RfaH is a bacterial transcription antitermination protein, and the version targeted here comes from Alphaproteobacteria. The site is a largely hydrophobic surface where strands, a helix and several loops meet, and the binder is a nanobody. All structures and binding effects described here are computed predictions, not experimental measurements.

Target sequence: MKRWYVVHTHANGEQKARHHLERQGFSVYLPLYSRRISHARKVSWRPRPLFPRYLFVSLDLDAEPWRKIMSTIGVLYMICHQESPAPVPDGIVEEIRDAENATGQVSPGKRMKLSSGDTVQITAGAMVDRIGLFEGRTDDERVIVLLELMGRRVRTTVPVDTIEVFG

Starting nanobody: EVQLVESGGGVVQPGGSLRLSCAASGFTIRDYMMSWVRQAPGKGPEWVSSIFPPIDLTLYADSVKGRFTISRDNSKNTLYLQMNSLRPEDTALYYCARDISLLAPYLSDVSSQGTLVTVSS

Here is the predicted structure of the unmutated complex.
């Protein structure tokens, strides 16, 4: 029976480990998210491992040569319990995949549950790092945030993937 | 000293609701993956829900999806589990855990002692 397992990689070796594991025919999942990078007043988004130094491998331990994973370039070891690979609880990898946006990167906006009045922080755009109150959604992709700027309340419509729950 | 202390367990009728709390000291919960785990009488530990930094991704076991909500209050350094539409099979000792490794809550380095939730008529 195929289940998901966790592989611990070298620091910054997640893509290398994925490449070499896939070359050997293993089914690998390396979840990524977009991280905000601010450099010289420019904001950009770069894909980053959601779980640094870890990735998932789908295996049937009875049918596949999983021990070869331990000697794969970029791999430190598999996460084990009592000398056997410990499976990820059922459904977790699928939940992570379900949270991916159209570009294949995990975004809190798709799965974030928000109520009117929730405190949120803006993560991109002109209002980056501002904290405000969630007022509602205009659609599946856009939200209204009430900000306080210089003593005034300002209603701002932003993409849902540019806010996080604050506090 | 790193510590997790949970509360909010009790006896409730089927269909009822409870809110569990887990107060952390000695570390900042915003910096770690936090999870709820339950253990029914005579059973092994069962992962229930997790919340992941830096994007506060929430994940749920299929058995509780749509009924339970994990959340945190960073100002109180406290993790919560809102449990709605409770069923007799939700009866278990519930505890919170700080996970060091990915998605394997039984491998956590810090856990609370647990609070009993009993769902019966």
């Amino acid at each position: 029976m195929k289940r998901w397992y966790v592989v611990h990689t070298h620091a910054n070796g997640e893509q290398k480990a994925r490449h070499h594991l896939e070359r050997q025919g293993f089914s690998v999942y390396l979840p990524l998210y977009s991280r905000r990078i601010s450099h010289a007043r420019k904001v950009s988004w770069r894909p980053r491992p959601l779980f640094p130094r870890y990735l998932f491998v789908s295996l049937d331990l009875d049918a596949e040569p999983w021990r070869k994973i331990m000697s794969t370039i970029g791999v430190l070891y598999m996460i084990c319990h009592q000398e056997s690979p410990a499976p990820v609880p059922d459904g977790i990898v699928e939940e992570i995949r379900d949270a991916e946006n159209a570009t294949g990167q995990v975004s809190p906006g798709k799965r974030m549950k928000l109520s009117s009045g929730d405190t949120v922080q803006i993560t991109a755009g002109a209002m980056v790092d501002r904290i405000g109150l969630f007022e509602g959604r205009t659609d599946d992709e856009r939200v209204i945030v009430l900000l306080e700027l210089m003593g005034r309340r300002v209603r701002t419509t932003v993409p849902v993937d540019t806010i996080e729950v604050f506090g | 000293e790193v510590q997790l202390v949970e509360s909010g367990g009790g006896v409730v009728q089927p269909g009822g609701s409870l809110r569990l709390s887990c107060a952390a000291s000695g570390f900042t919960i915003r910096d770690y993956m936090m999870s709820w785990v339950r253990q029914a009488p005579g059973k092994g530990p069962e992962w229930v829900s997790s919340i992941f930094p830096p994007i506060d991704l929430t994940l749920y076991a299929d058995s509780v999806k749509g009924r339970f909500t994990i959340s945190r209050d960073n100002s109180k350094n406290t993790l919560y589990l809102q449990m709605n539409s409770l069923r007799p099979e939700d009866t278990a000792l519930y505890y919170c855990a700080r996970d060091i490794s990915l998605l394997a809550p039984y491998l956590s380095d810090v856990s609370s002692q647990g609070t009993l939730v009993t769902v019966s008529s």

Numbering runs sequentially along each chain rather than following an antibody scheme. On the target, the strands supply V6, Y33, Y54 and F56, and the helix supplies I92, E95 and I96. Loops add L50, F51 and the stretches around I79, P89 and V106. Each candidate is made from the parent sequence, meaning the best design so far, and compared with it. Replacements are always in the nanobody.

The first candidate, L57T, scores below the parent sequence. Leucine rests against target V106 and R111, while the threonine variant has no reliably predicted binding position. The shorter, more polar side chain probably covers this patch less well.

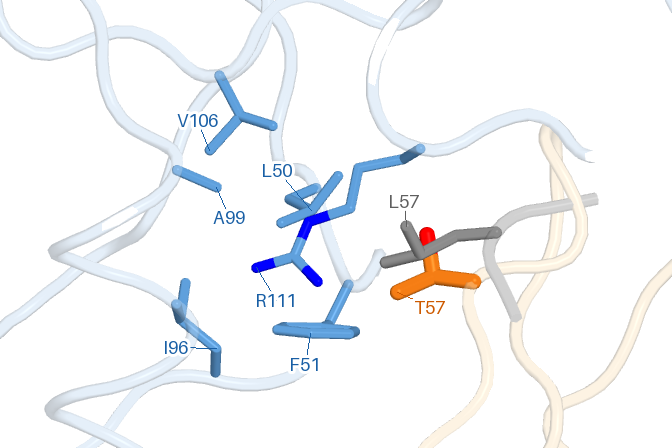
L57T near target V106 and R111, with the old side chain in gray, the new one in orange and target residues in blue. Each close-up shows one of several predicted models, with close polar atoms joined by dashes; the text goes by what most predictions agree on, which may be fewer bonds.

With L103N, predicted affinity decreases. The leucine sits among target F56, V88 and I92, and the complex becomes uncertain without it. Asparagine is similar in size, but its amide needs hydrogen-bond partners that these oily side chains cannot offer, a likely reason for the drop.

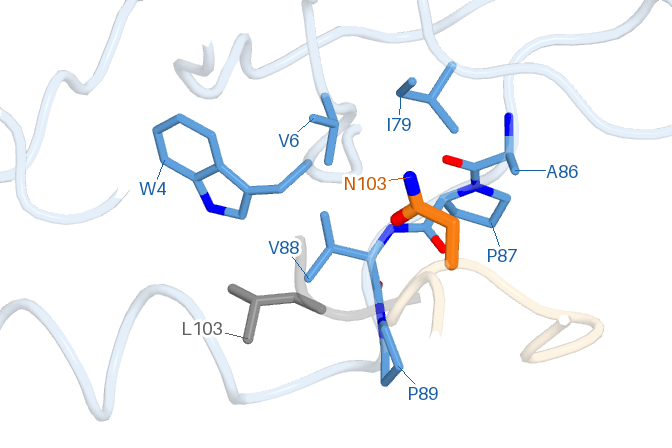
L103N laid onto the parent's pose, near target V6, I79 and V88.

Pairing L57I with L59D lowers predicted affinity. In the parent, nanobody L57 meets target V106 and R111, and nanobody L59 lies against target E95 and I96. The variant cannot be placed with confidence. Aspartate may be repelled by target E95, although isoleucine's different branching could also matter.

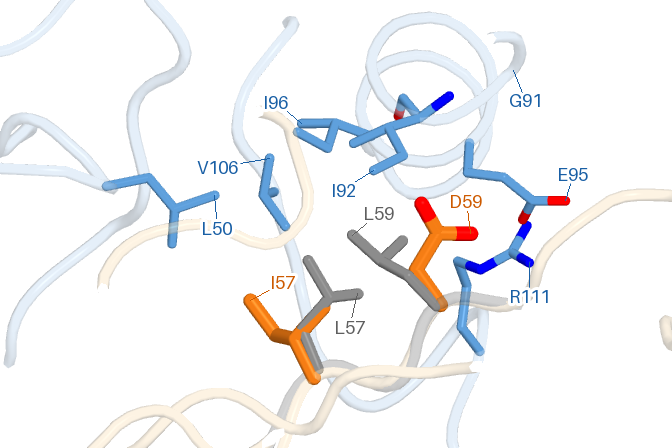
L57I and L59D laid onto the parent's pose, near target E95, I96, V106 and R111.

Y106D scores below the parent sequence. Tyrosine leans on target A86, and no dependable pose emerges with aspartate. A small, charged group is plausibly a poor substitute for a ring covering a nonpolar spot.

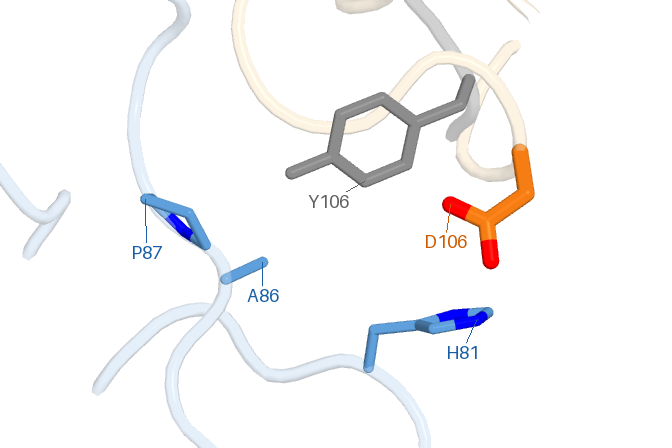
Y106D laid onto the parent's pose, beside target H81, A86 and P87.

When L57H and T58Q are made together, predicted affinity decreases. Nanobody T58 only grazes target R111, whereas the neighboring leucine has firmer contacts to lose. That makes the histidine a suspect, but the variant's placement is uncertain and the effects cannot be separated.

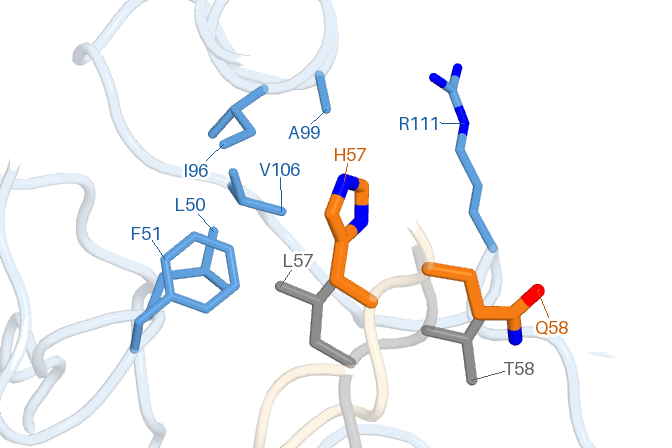
L57H and T58Q, with target I96, A99, V106 and R111.

P105M scores above the parent sequence and is carried forward. Proline only brushes target P89, while methionine settles against it. The longer, flexible side chain seems to reach a nonpolar surface that the compact proline ring mostly misses.

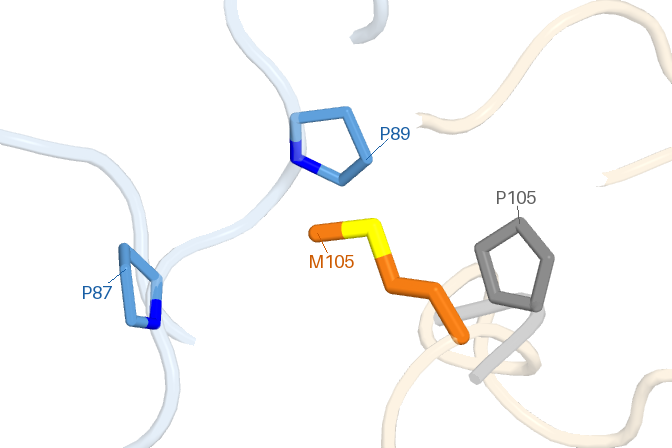
P105M beside target P87 and P89.

Predicted affinity increases with S101V, which joins the parent sequence. Serine makes only a glancing contact with target I79, but valine nestles among target V6, F51, Y54 and F56. Trading a hydroxyl for a branched hydrocarbon likely suits this aromatic cluster, enough to outweigh a lost contact between nanobody I55 and target L50.

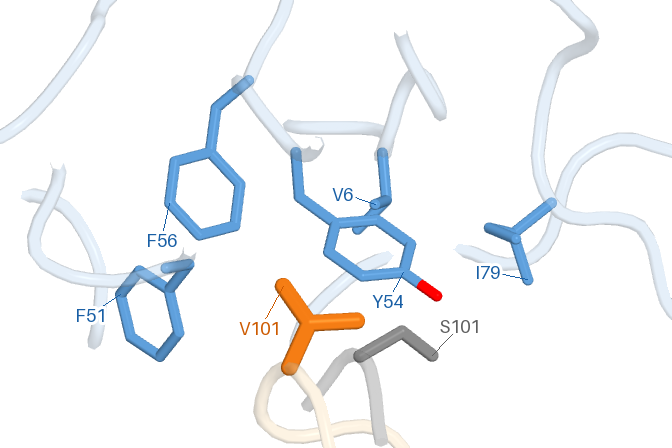
S101V with target V6, F51, Y54, F56 and I79.

A candidate carrying I55F and V101S scores below the parent sequence. Phenylalanine keeps isoleucine's contacts with target Y33, V106 and P108, while serine retains only target Y54 from valine's cluster. Undoing the previous gain probably contributes, leaving phenylalanine's own effect unknown.

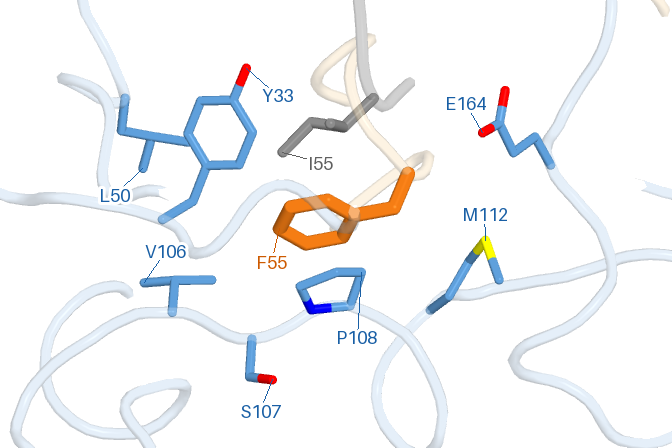
I55F with target Y33, L50, V106 and P108.

M105G decreases predicted affinity, so the parent keeps its methionine. That side chain lies against target P89, whereas glycine finds no consistent contact in this candidate. Lost packing is the simplest reading.

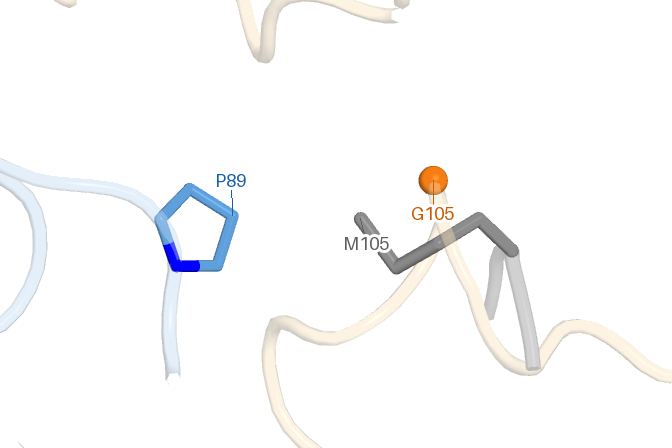
M105G beside target P89.

Together, I55K and L59Q score far below the parent sequence. The isoleucine touches target Y33, V106 and P108, and the leucine now lies along target I92, E95 and I96. The variant has no convincing docked arrangement. Putting charged or polar groups on both of these mostly hydrophobic patches is probably costly, though each one's share is unclear.

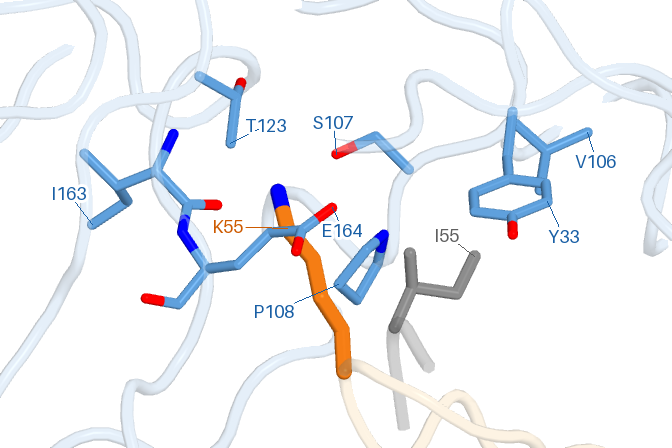
I55K laid onto the parent's pose, near target Y33, V106 and P108.

Combining I55S with Y106G sharply decreases predicted affinity. This removes the isoleucine from its patch around target Y33 and the tyrosine from target H81 and A86, and the nanobody's placement becomes unreliable. Serine and glycine presumably leave too little surface to pack, and either could drive the loss.

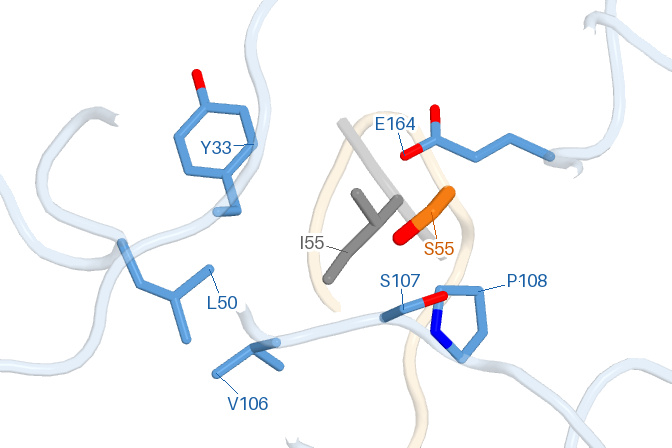
I55S laid onto the parent's pose, near target Y33, L50, V106 and P108.

The candidate with M33R and M105G scores above the parent sequence, and both replacements are kept. Arginine lies against target F51, as methionine does in the parent. Glycine gives up the packing on target P89, but its backbone forms a hydrogen bond with the backbone of target P87.

Other contacts rearrange too. Nanobody W47 gains target G91, nanobody I55 regains target L50, and nanobody I100 loses target Y54. Nanobody L103 trades target V6 and I79 for P89. Since M105G alone lowers the score, arginine appears to make the difference, at least alongside glycine. Its positive charge could interact favorably with the aromatic ring of target F51, but the contacts do not establish that.

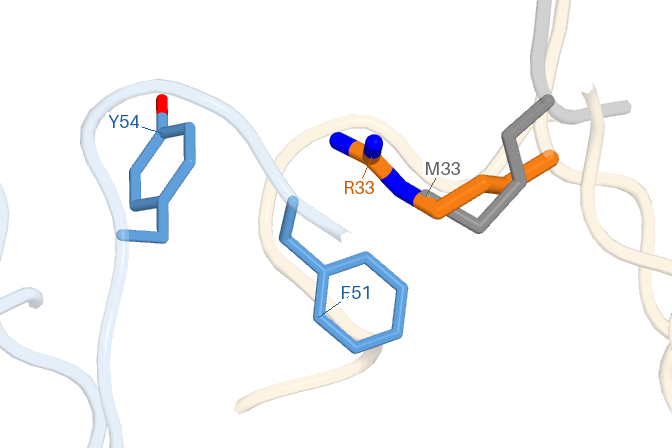
M33R beside target F51 and Y54.

With P53E and P54S, predicted affinity decreases steeply. Nanobody P53 only skims target L50, and glutamate makes no lasting contact. Nanobody P54 rests on target Y33, which serine scarcely reaches. The pose shifts, adding contacts that include a salt bridge from nanobody R30 to target D118, but losing packing on target G91, V106 and P89. The rigid prolines may hold their loop in a shape the wider interface depends on.

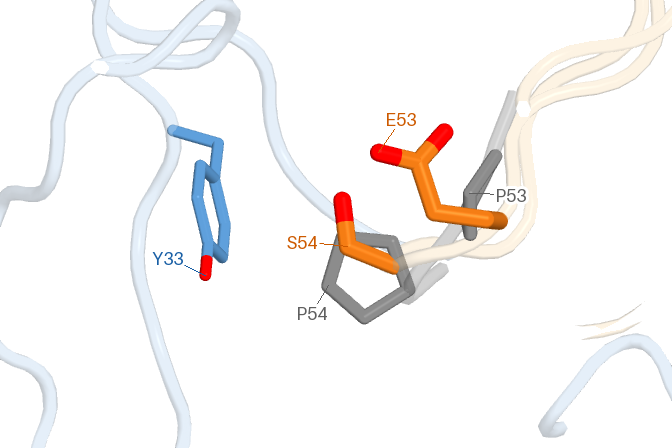
P53E and P54S near target Y33, with the old binder laid onto the new pose.

P53R plus G105E scores far below the parent sequence. Arginine, like proline, hardly meets target L50, while glutamate keeps the backbone hydrogen bond to target P87 and adds packing there. These local contacts do not explain the drop. It may reflect losses elsewhere, as nanobody L57, L102 and L103 part from target V106, F56 and P89, respectively.

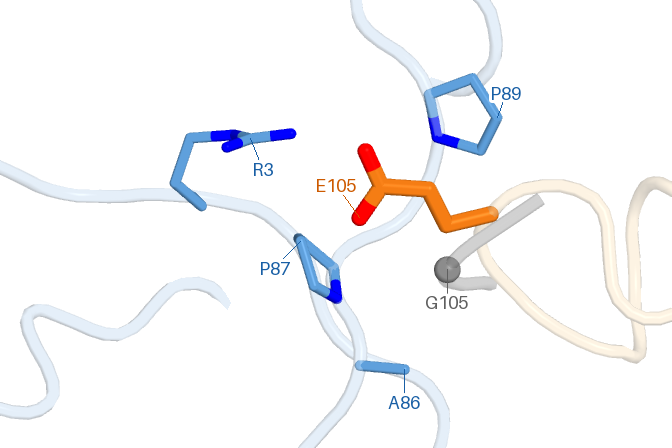
G105E with target R3, A86, P87 and P89.

A104I brings a large decrease in predicted affinity. Alanine sits against target A86, and isoleucine reaches target I79 as well, so the contacts alone give no reason for the loss. One possibility is that the bulky, branched side chain crowds the loop out of its preferred shape.

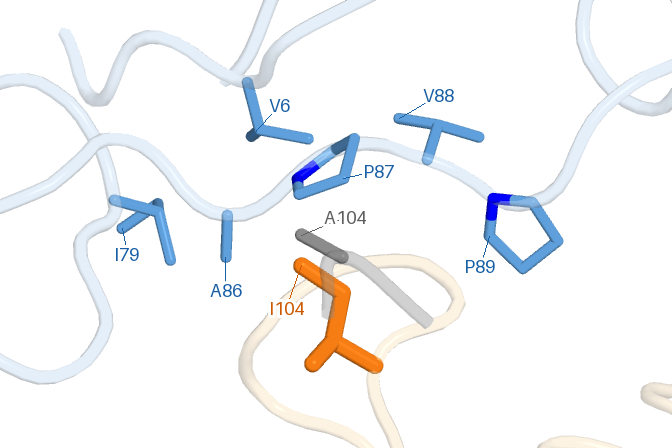
A104I with target V6, I79, A86 and V88.

V101P scores far below the parent sequence. In the current parent, valine only grazes target V6. Proline packs against target Y54 and I79, but nanobody G105 loses its hydrogen bond to target P87, and nanobody Y106 leaves target P89. Proline's constrained backbone may distort the rest of the loop.

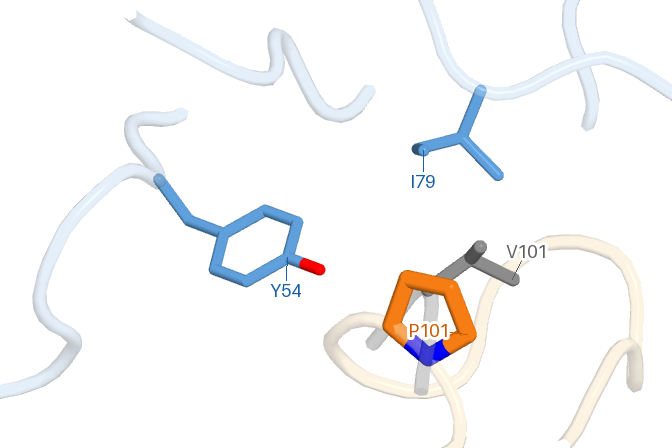
V101P beside target Y54 and I79.

The best design overall carries M33R, S101V and P105G relative to the starting nanobody. It scores far above the start, and its interface is predicted with confidence.

Final nanobody: EVQLVESGGGVVQPGGSLRLSCAASGFTIRDYRMSWVRQAPGKGPEWVSSIFPPIDLTLYADSVKGRFTISRDNSKNTLYLQMNSLRPEDTALYYCARDIVLLAGYLSDVSSQGTLVTVSS

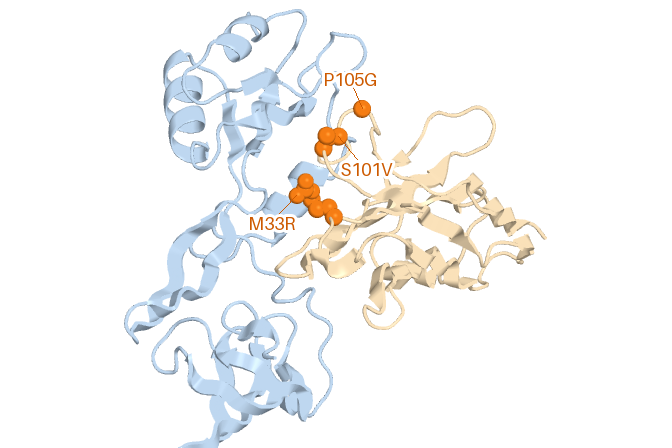
The whole final complex, with the target in pale blue, the binder in pale orange and side chains that differ from the start as orange spheres.

Against this target, the predictions favor broad hydrophobic coverage. Nanobody I55 and L57 cover the patch around target V106, while nanobody W47 and L59 lie along the helix, where nanobody K65 forms a salt bridge with target E95. Target F51 is met by nanobody F52, L102 and R33, the arginine being favored in combination with glycine at 105. In the nanobody's long binding loop, the preferred residues are a compact, nonpolar valine at 101, leucine at 103, a small alanine at 104 and an aromatic tyrosine at 106, with the backbone at 105 bonded to target P87.

The predictions disfavor polar, charged or very small replacements for the nanobody's hydrophobic residues at 57, 103 and 106, and probably at 55 and 59, which are changed only in pairs. They also argue against extra bulk at 104, proline at 101 and, less directly, disturbing the prolines at 53 and 54. Added packing appears to help only when the loops can accommodate it.